Q: An arginine on a strand stands out in a largely acidic site on tRNA(adenine(34)) deaminase from Actinomycetes. How does this 72-residue minibinder meet that surface?

Target: MEPYDAVGLALSVADEGLAAGEMPIGAVVFDDEQILGRAHTQEKALGRRIVHADLLAMQQADEALGFTRPNGILTLAVNLEPCLMCMGAAITLGVRRVWFALPSPNDGAAALVESWLPPQELPYFAKPREIRGGIRSGEARAQFAAYAAGDGPAGMRAWAGGLASM

Starting binder: QKLKITKRDLRFLERYGLKNAEIVVKAIIARAKRVAATGVGDDDDDDVSTEMSAKELRALAKKIVAEKKKKQ

Co-folded model of the target and the binder:
Amino acid sequence: MEPYDAVGLALSVADEGLAAGEMPIGAVVFDDEQILGRAHTQEKALGRRIVHADLLAMQQADEALGFTRPNGILTLAVNLEPCLMCMGAAITLGVRRVWFALPSPNDGAAALVESWLPPQELPYFAKPREIRGGIRSGEARAQFAAYAAGDGPAGMRAWAGGLASM
Amino acid sequence: QKLKITKRDLRFLERYGLKNAEIVVKAIIARAKRVAATGVGDDDDDDVSTEMSAKELRALAKKIVAEKKKKQ
Repeated sequence: MEPYDAVGLALSVADEGLAAGEMPIGAVVFDDEQILGRAHTQEKALGRRIVHADLLAMQQADEALGFTRPNGILTLAVNLEPCLMCMGAAITLGVRRVWFALPSPNDGAAALVESWLPPQELPYFAKPREIRGGIRSGEARAQFAAYAAGDGPAGMRAWAGGLASM
Repeated sequence: QKLKITKRDLRFLERYGLKNAEIVVKAIIARAKRVAATGVGDDDDDDVSTEMSAKELRALAKKIVAEKKKKQ
């Protein structure tokens, strides 16, 4: 799947999250053309901090694969740069490509993981070979602008407004 | 009710609709609605758009998937 189309799927999931009153962050995980995970933020619905869209999508893919190897290149697409927790999950799951729209200045970990030099003895937890942002970023900014203009909590609206302004 | 559907949207459906038809259709509808509301994302796409409803797009998706199955 091309990066543009893959991030397009994540943007669609983020729109579903926005309609549900969540922060508009959406993610998909796929193996070549098979979608294995598709989730948006559910922090409001679940009342939890360790519940990210990309983590949920990767958990769904992990369930679908079990201990089998993916048939192709496992890819995470997300409309916002993954945090360190989610990049760690991507490494653990064997995600080879991470494609995202909007950088996340406060908690984004793409650059950190890209520069990370793993210990010599990590043959099973390789970092992704491709980490690429800026794909359809204007559309992601528009989603965060819509959240900021909505009726969510003031702190969350301010945070989304910061992302929309980049 | 009419959505502005681009040639790129149709290529997306053609390429990935066989295994993921509803997910791809949802993404096309979401993109078209977002562009209509904000103007963002309707720039250098050189494709002539077609106007259709969500129902018409789903019918087209079924037709495309059926055609691809016959070629396989």

A: Mostly through its first helix. Binder Phe12 rests against target Asp5 and Leu9, Tyr16 against Met1, Asp5 and Glu33, and Asn20 against Ile35, while several binder arginines pair with target acids. The structures are modelled, so every binding effect here is a prediction rather than a measurement.

Q: Binder Ala30 sits in that helix against target Ser12. What does A30S do?

A: It is predicted to boost binding and becomes the current lead. Serine keeps the contact and adds a hydrogen bond to target Asp15, probably because its hydroxyl reaches the carboxylate with little extra bulk.

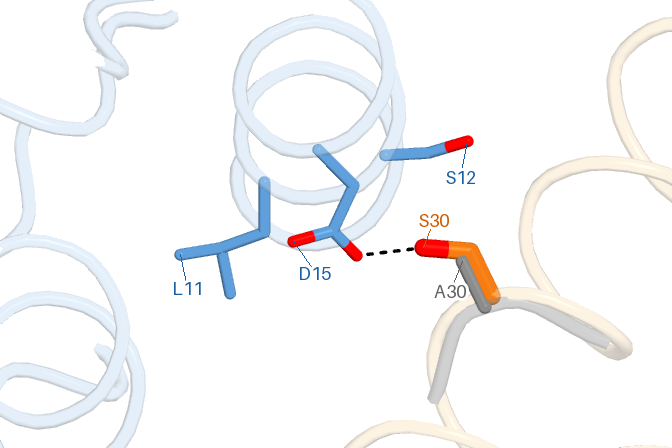
A30S, with the old side chain in gray, the new one in orange, and target Leu11, Ser12 and Asp15 in blue. Only one of the repeated predictions is pictured each time, with dashes for its possible hydrogen bonds; the description keeps to bonds found in a majority of the models.

Q: A turn earlier, binder Lys26 lies near target Arg38, another positive charge. What about K26D?

A: Predicted binding is about the same, so the edit is not kept. Aspartate only grazes target Ser12, and binder Ala27 leaves target Leu9. Such a loss may offset the charge relief and a new hydrogen bond from binder Asp42 to target Tyr4.

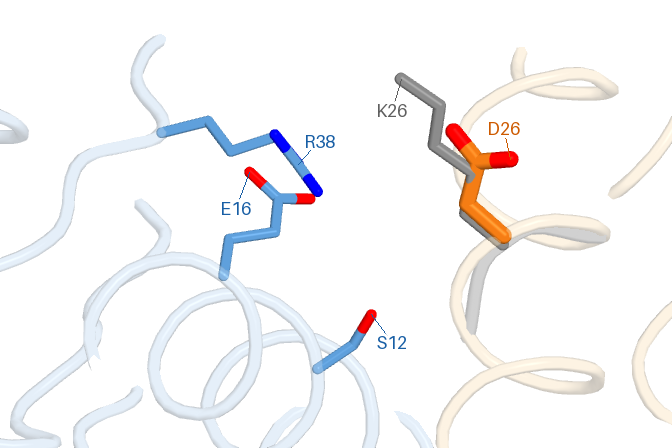
K26D beside target Ser12, Glu16 and Arg38.

Q: Binder Ile23, also helical, leans on target Ile35 and Arg38. How does I23D fare?

A: It comes out far behind in the prediction. Aspartate finds no lasting partner, the binder shifts, and its Tyr16 loses contact with target Glu2 and Asp5. Giving up nonpolar packing without gaining a salt bridge is the likely cost.

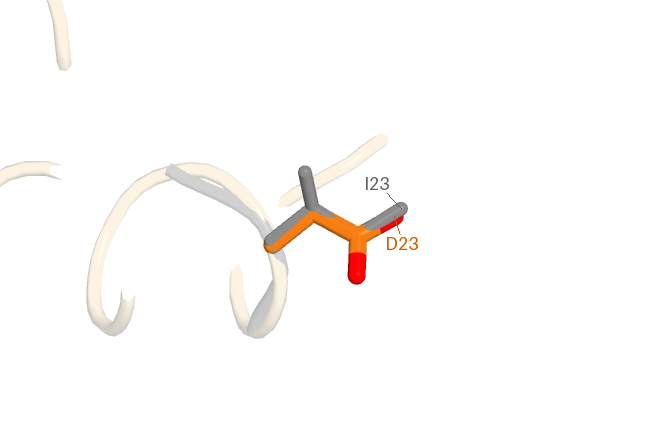
I23D, with the old binder laid onto the new pose.

Q: Binder Asp47, in a loop, has no regular contact with the target. What happens with D47P?

A: The modelled interaction gets stronger, and D47P joins A30S in the current lead. Proline also stays off the target, and binder Tyr16 again loses those contacts, so the interface doesn't explain the gain. A stiffer or less negative loop might.

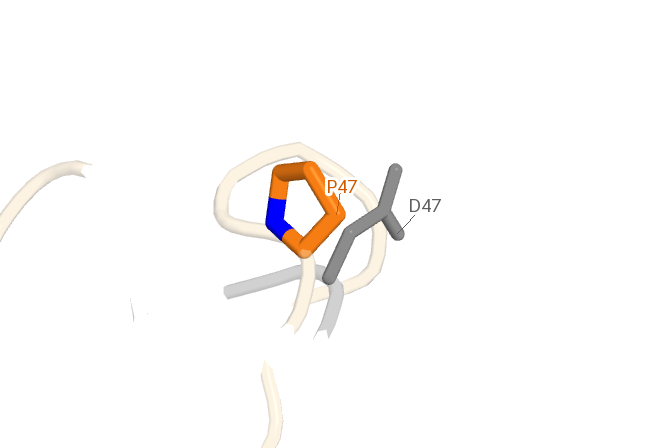
D47P in the binder's loop.

Q: What about G17A+I23D+K26D? Helical Gly17 has no steady partner, Ile23 meets target Ile35 and Arg38, and Lys26, near Arg38, now hydrogen-bonds through its backbone to target Ser12.

A: This variant comes out ahead in the prediction, and all three edits enter the current lead. Binder Asp23 now touches Ile35 and forms a salt bridge with Arg38. Asp26 keeps the backbone bond but approaches negative target Glu16, Ala17 has no partner, and binder Asn20 regains a hydrogen bond to the backbone of target Glu33. The bridge plausibly helps, but I23D alone made none, so it seems to depend on other edits.

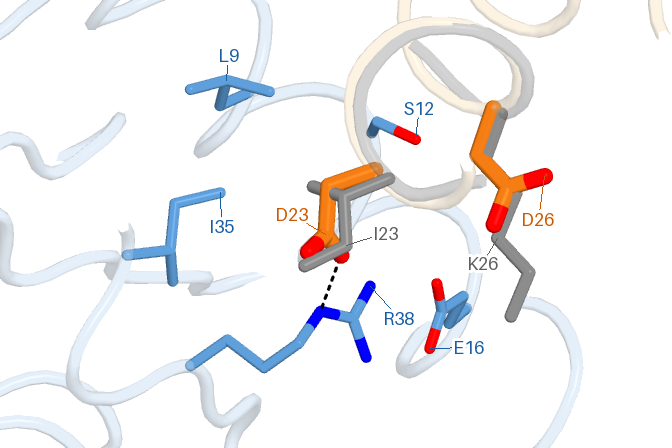
I23D+K26D with target Leu9, Ser12, Glu16, Ile35 and Arg38.

Q: Along the helix, Asn20 hydrogen-bonds to the backbone of target Glu33 and Ile35, Ala27 touches target Leu9, and Arg31 skims target Tyr4, Arg136 and Glu139. What does N20M+A27M+R31F do?

A: It is predicted to diminish binding sharply, and the binder cannot be placed reliably. Methionine cannot reproduce asparagine's hydrogen bonds, and the bulkier nonpolar groups may crowd the interface, but the effects can't be separated.

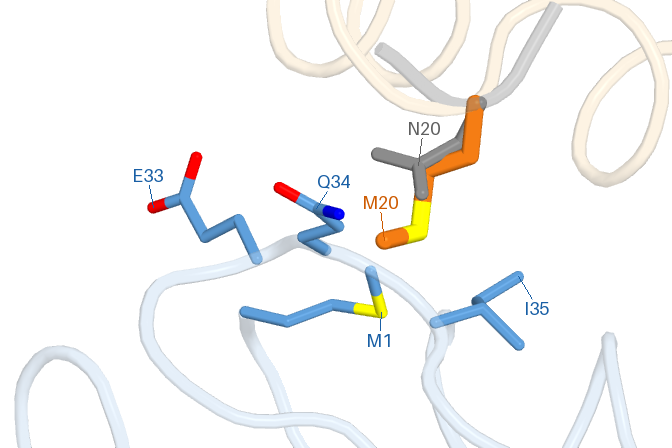
N20M, laid onto the earlier pose, near target Met1, Glu33, Gln34 and Ile35.

Q: And R11E+D23I+G41N? Helical Arg11 has no steady partner, Asp23 pairs with target Arg38, and loop residue Gly41 brushes target Glu139.

A: The modelled interaction gets weaker. Binder Ile23 rests on target Ile35 and Arg38 without the salt bridge, while Glu11 and Asn41 hold nothing. New contacts form around target Ala142, but hydrogen bonds to target Glu33 and Ser12 disappear. The polar losses may outweigh the added packing.

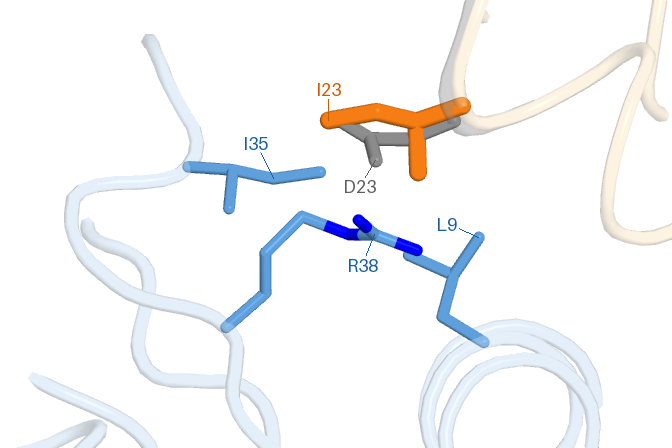
D23I with target Leu9, Ile35 and Arg38.

Q: Binder Arg34, late in the helix, forms salt bridges with target Asp15 and Glu139, close to positive Arg136. How does R34V compare?

A: It comes out behind in the prediction. Valine makes no lasting contact, which suggests the bridges are worth more than relief from the nearby like charge.

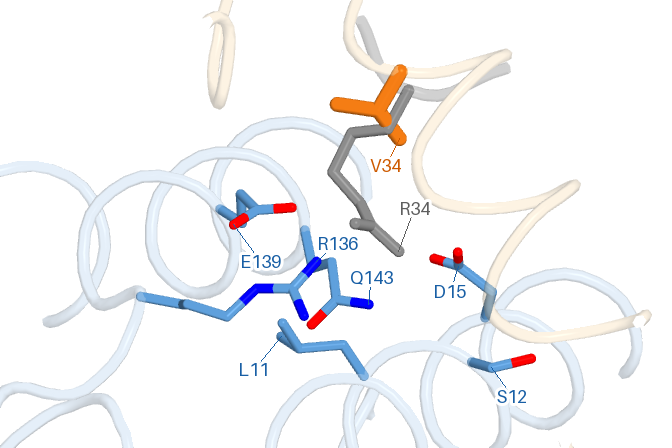
R34V near target Asp15, Arg136 and Glu139.

Q: Binder Ser30 touches target Ser12 and hydrogen-bonds to Asp15. What about S30Y?

A: The modelled interaction gets much weaker. Tyrosine lies against target Leu11, Ser12 and Asp15, but the binder moves, its Arg34 losing the bridge to Asp15 and its Asp26 the bond to Ser12. The ring seems too large for this spot.

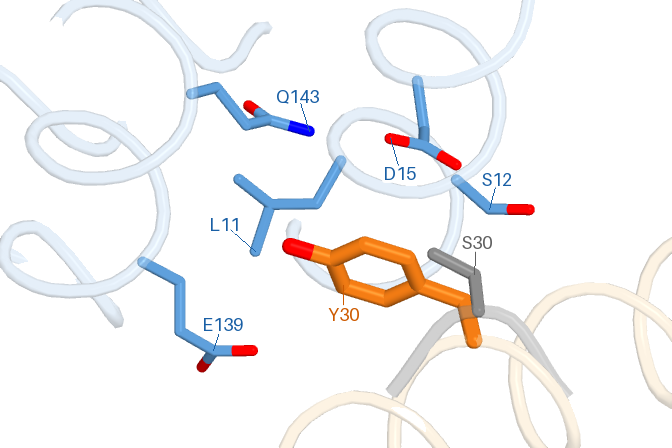
S30Y with target Leu11, Ser12, Asp15, Glu139 and Gln143.

Q: In the helix, Phe12 covers target Met1, Asp5 and Leu9, Arg15 pairs with target Glu2, and Arg34 with target Asp15 and Glu139. What follows from F12Y+R15F+R34Y?

A: The variant falls far behind in the prediction, with no dependable bound arrangement. Trading both arginines for aromatics probably sacrifices attraction to the acidic surface, though no single edit can be blamed.

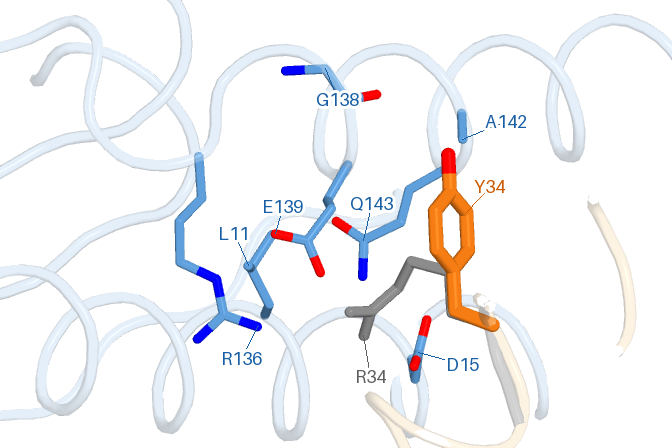
R34Y, laid onto the earlier pose, near target Asp15, Arg136 and Glu139.

Q: Binder Asp23 touches target Ile35 and bridges to Arg38. What does D23W do?

A: It draws level in the prediction, and the current lead stays. Tryptophan lies against both residues. Binder Asn20 loses its bond to target Glu33, which binder Lys19 now touches. Broad packing may substitute for the salt bridge.

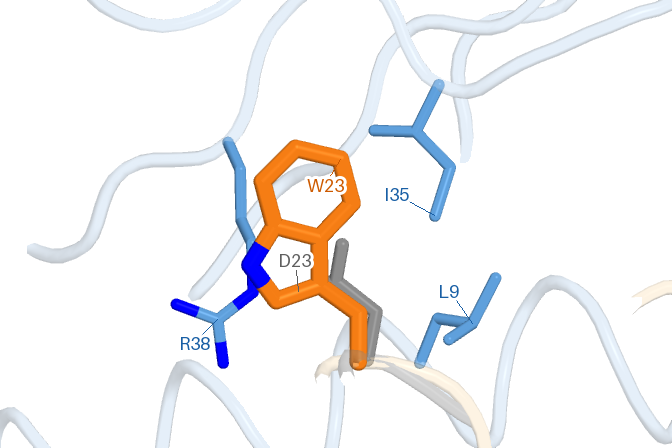
D23W beside target Leu9, Ile35 and Arg38.

Q: And D23R, replacing the same aspartate?

A: That is predicted to diminish binding greatly. No trustworthy placement emerges, but repulsion from target Arg38 is a reasonable inference.

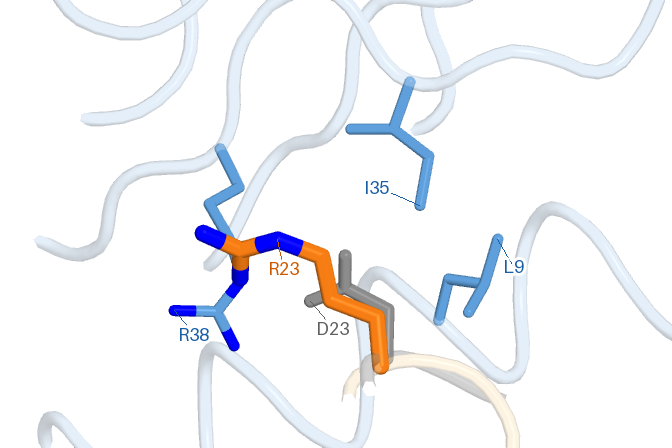
D23R, laid onto the earlier pose, near target Leu9, Ile35 and Arg38.

Q: Binder Asp26 bonds through its backbone to target Ser12. In the loop, Val40 nestles against target Gly138, Glu139 and Ala142, and Gly41 grazes Glu139. What about D26P+V40Q+G41N?

A: The modelled interaction gets weaker. Pro26 only skims Ser12, Gln40 retains just Gly138, and Asn41 has no partner. Binder Thr38 and Asp42 gain packing, but Asp42 nears negative Glu139. Proline may distort the helix, or the loop may fit less well.

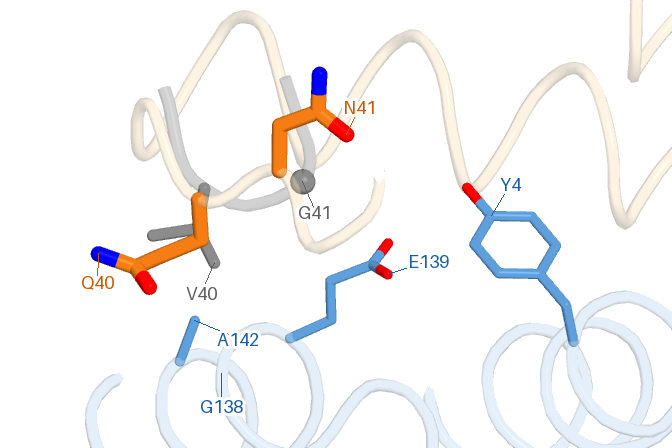
V40Q+G41N with target Tyr4, Gly138, Glu139 and Ala142.

Q: How about N20D+A27I+R31K? Binder Asn20 holds the target backbone at Glu33 and Ile35, Ala27 meets target Leu9, and Arg31 makes only glancing contacts.

A: It lands far behind in the prediction, with the binder's position uncertain. Aspartate lacks asparagine's hydrogen-bond donor and brings negative charge toward Glu33, while isoleucine may crowd Leu9. Either could contribute.

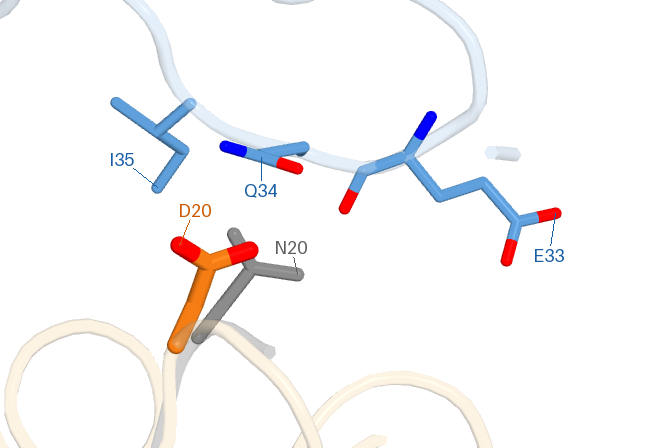
N20D, laid onto the earlier pose, near target Glu33, Gln34 and Ile35.

Q: Binder Asp26 bonds to target Ser12 and sits near Glu16. What does the reversal D26K do?

A: Predicted binding holds about steady, so Asp26 stays. Lysine keeps the backbone bond and bridges to Glu16, but approaches target Arg38, so either charge seems to meet a like neighbour. This also suggests that binder Asp23 doesn't need Asp26 once Ala17 and Pro47 are present.

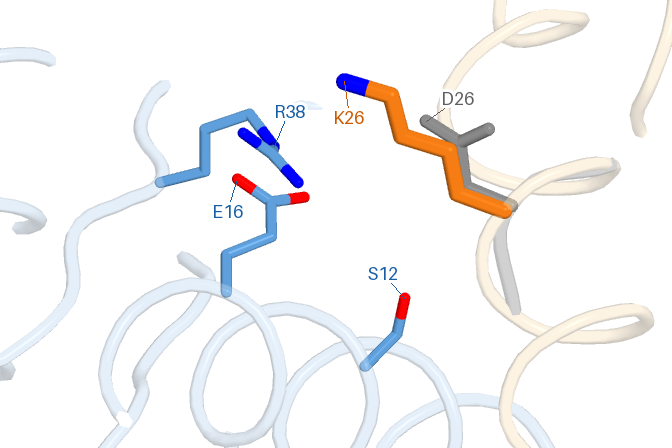
D26K with target Ser12, Glu16 and Arg38.

Q: What about S30H, at the binder serine that contacts target Ser12 and Asp15?

A: The modelled interaction is essentially unchanged, and serine is retained. Histidine touches both residues and hydrogen-bonds to the side chain and backbone of Ser12, while binder Asp26 loses its bond there. Smaller than tyrosine, it apparently fits and exchanges one set of hydrogen bonds for another.

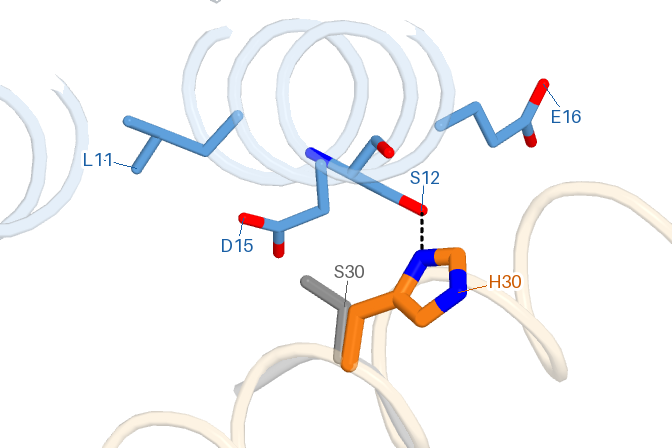
S30H near target Leu11, Ser12, Asp15 and Glu16.

Q: Which design is best overall?

A: The one carrying G17A+I23D+K26D+A30S+D47P. It comes out far ahead of the start in the prediction, with a confidently modelled interface.

Final binder: QKLKITKRDLRFLERYALKNAEDVVDAIISRAKRVAATGVGDDDDDPVSTEMSAKELRALAKKIVAEKKKKQ

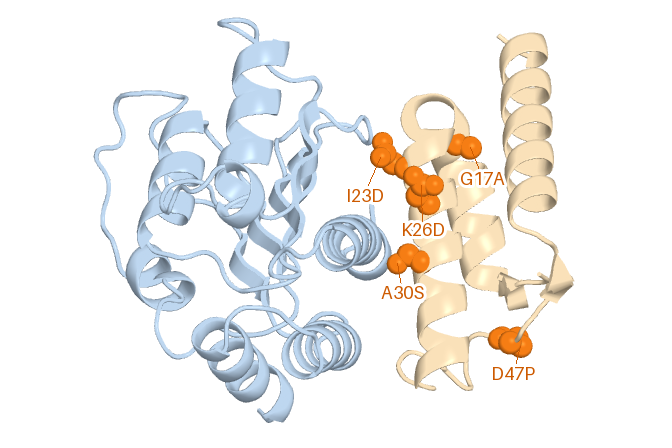
The final complex, with the target pale blue, the binder pale orange, and side chains that differ from the start as orange spheres.

Q: What does this target want from a binder?

A: The predictions favor a helix that matches local charge. At binder position 34 they favor arginine, reaching target Asp15 and Glu139. At 30, serine or histidine supplies hydrogen bonds. At 23, facing target Arg38, aspartate suits in the final background and tryptophan does about as well, while 26 accepts aspartate or lysine.

They also favor keeping binder Phe12 over target Leu9, Arg15 by target Glu2, Asn20 on the target backbone, a small Ala27 and a nonpolar Val40, though these are changed only in combinations. Proline is favored at 47 despite having no steady contact. They argue against arginine at 23, tyrosine at 30, and giving up the salt bridges at 34.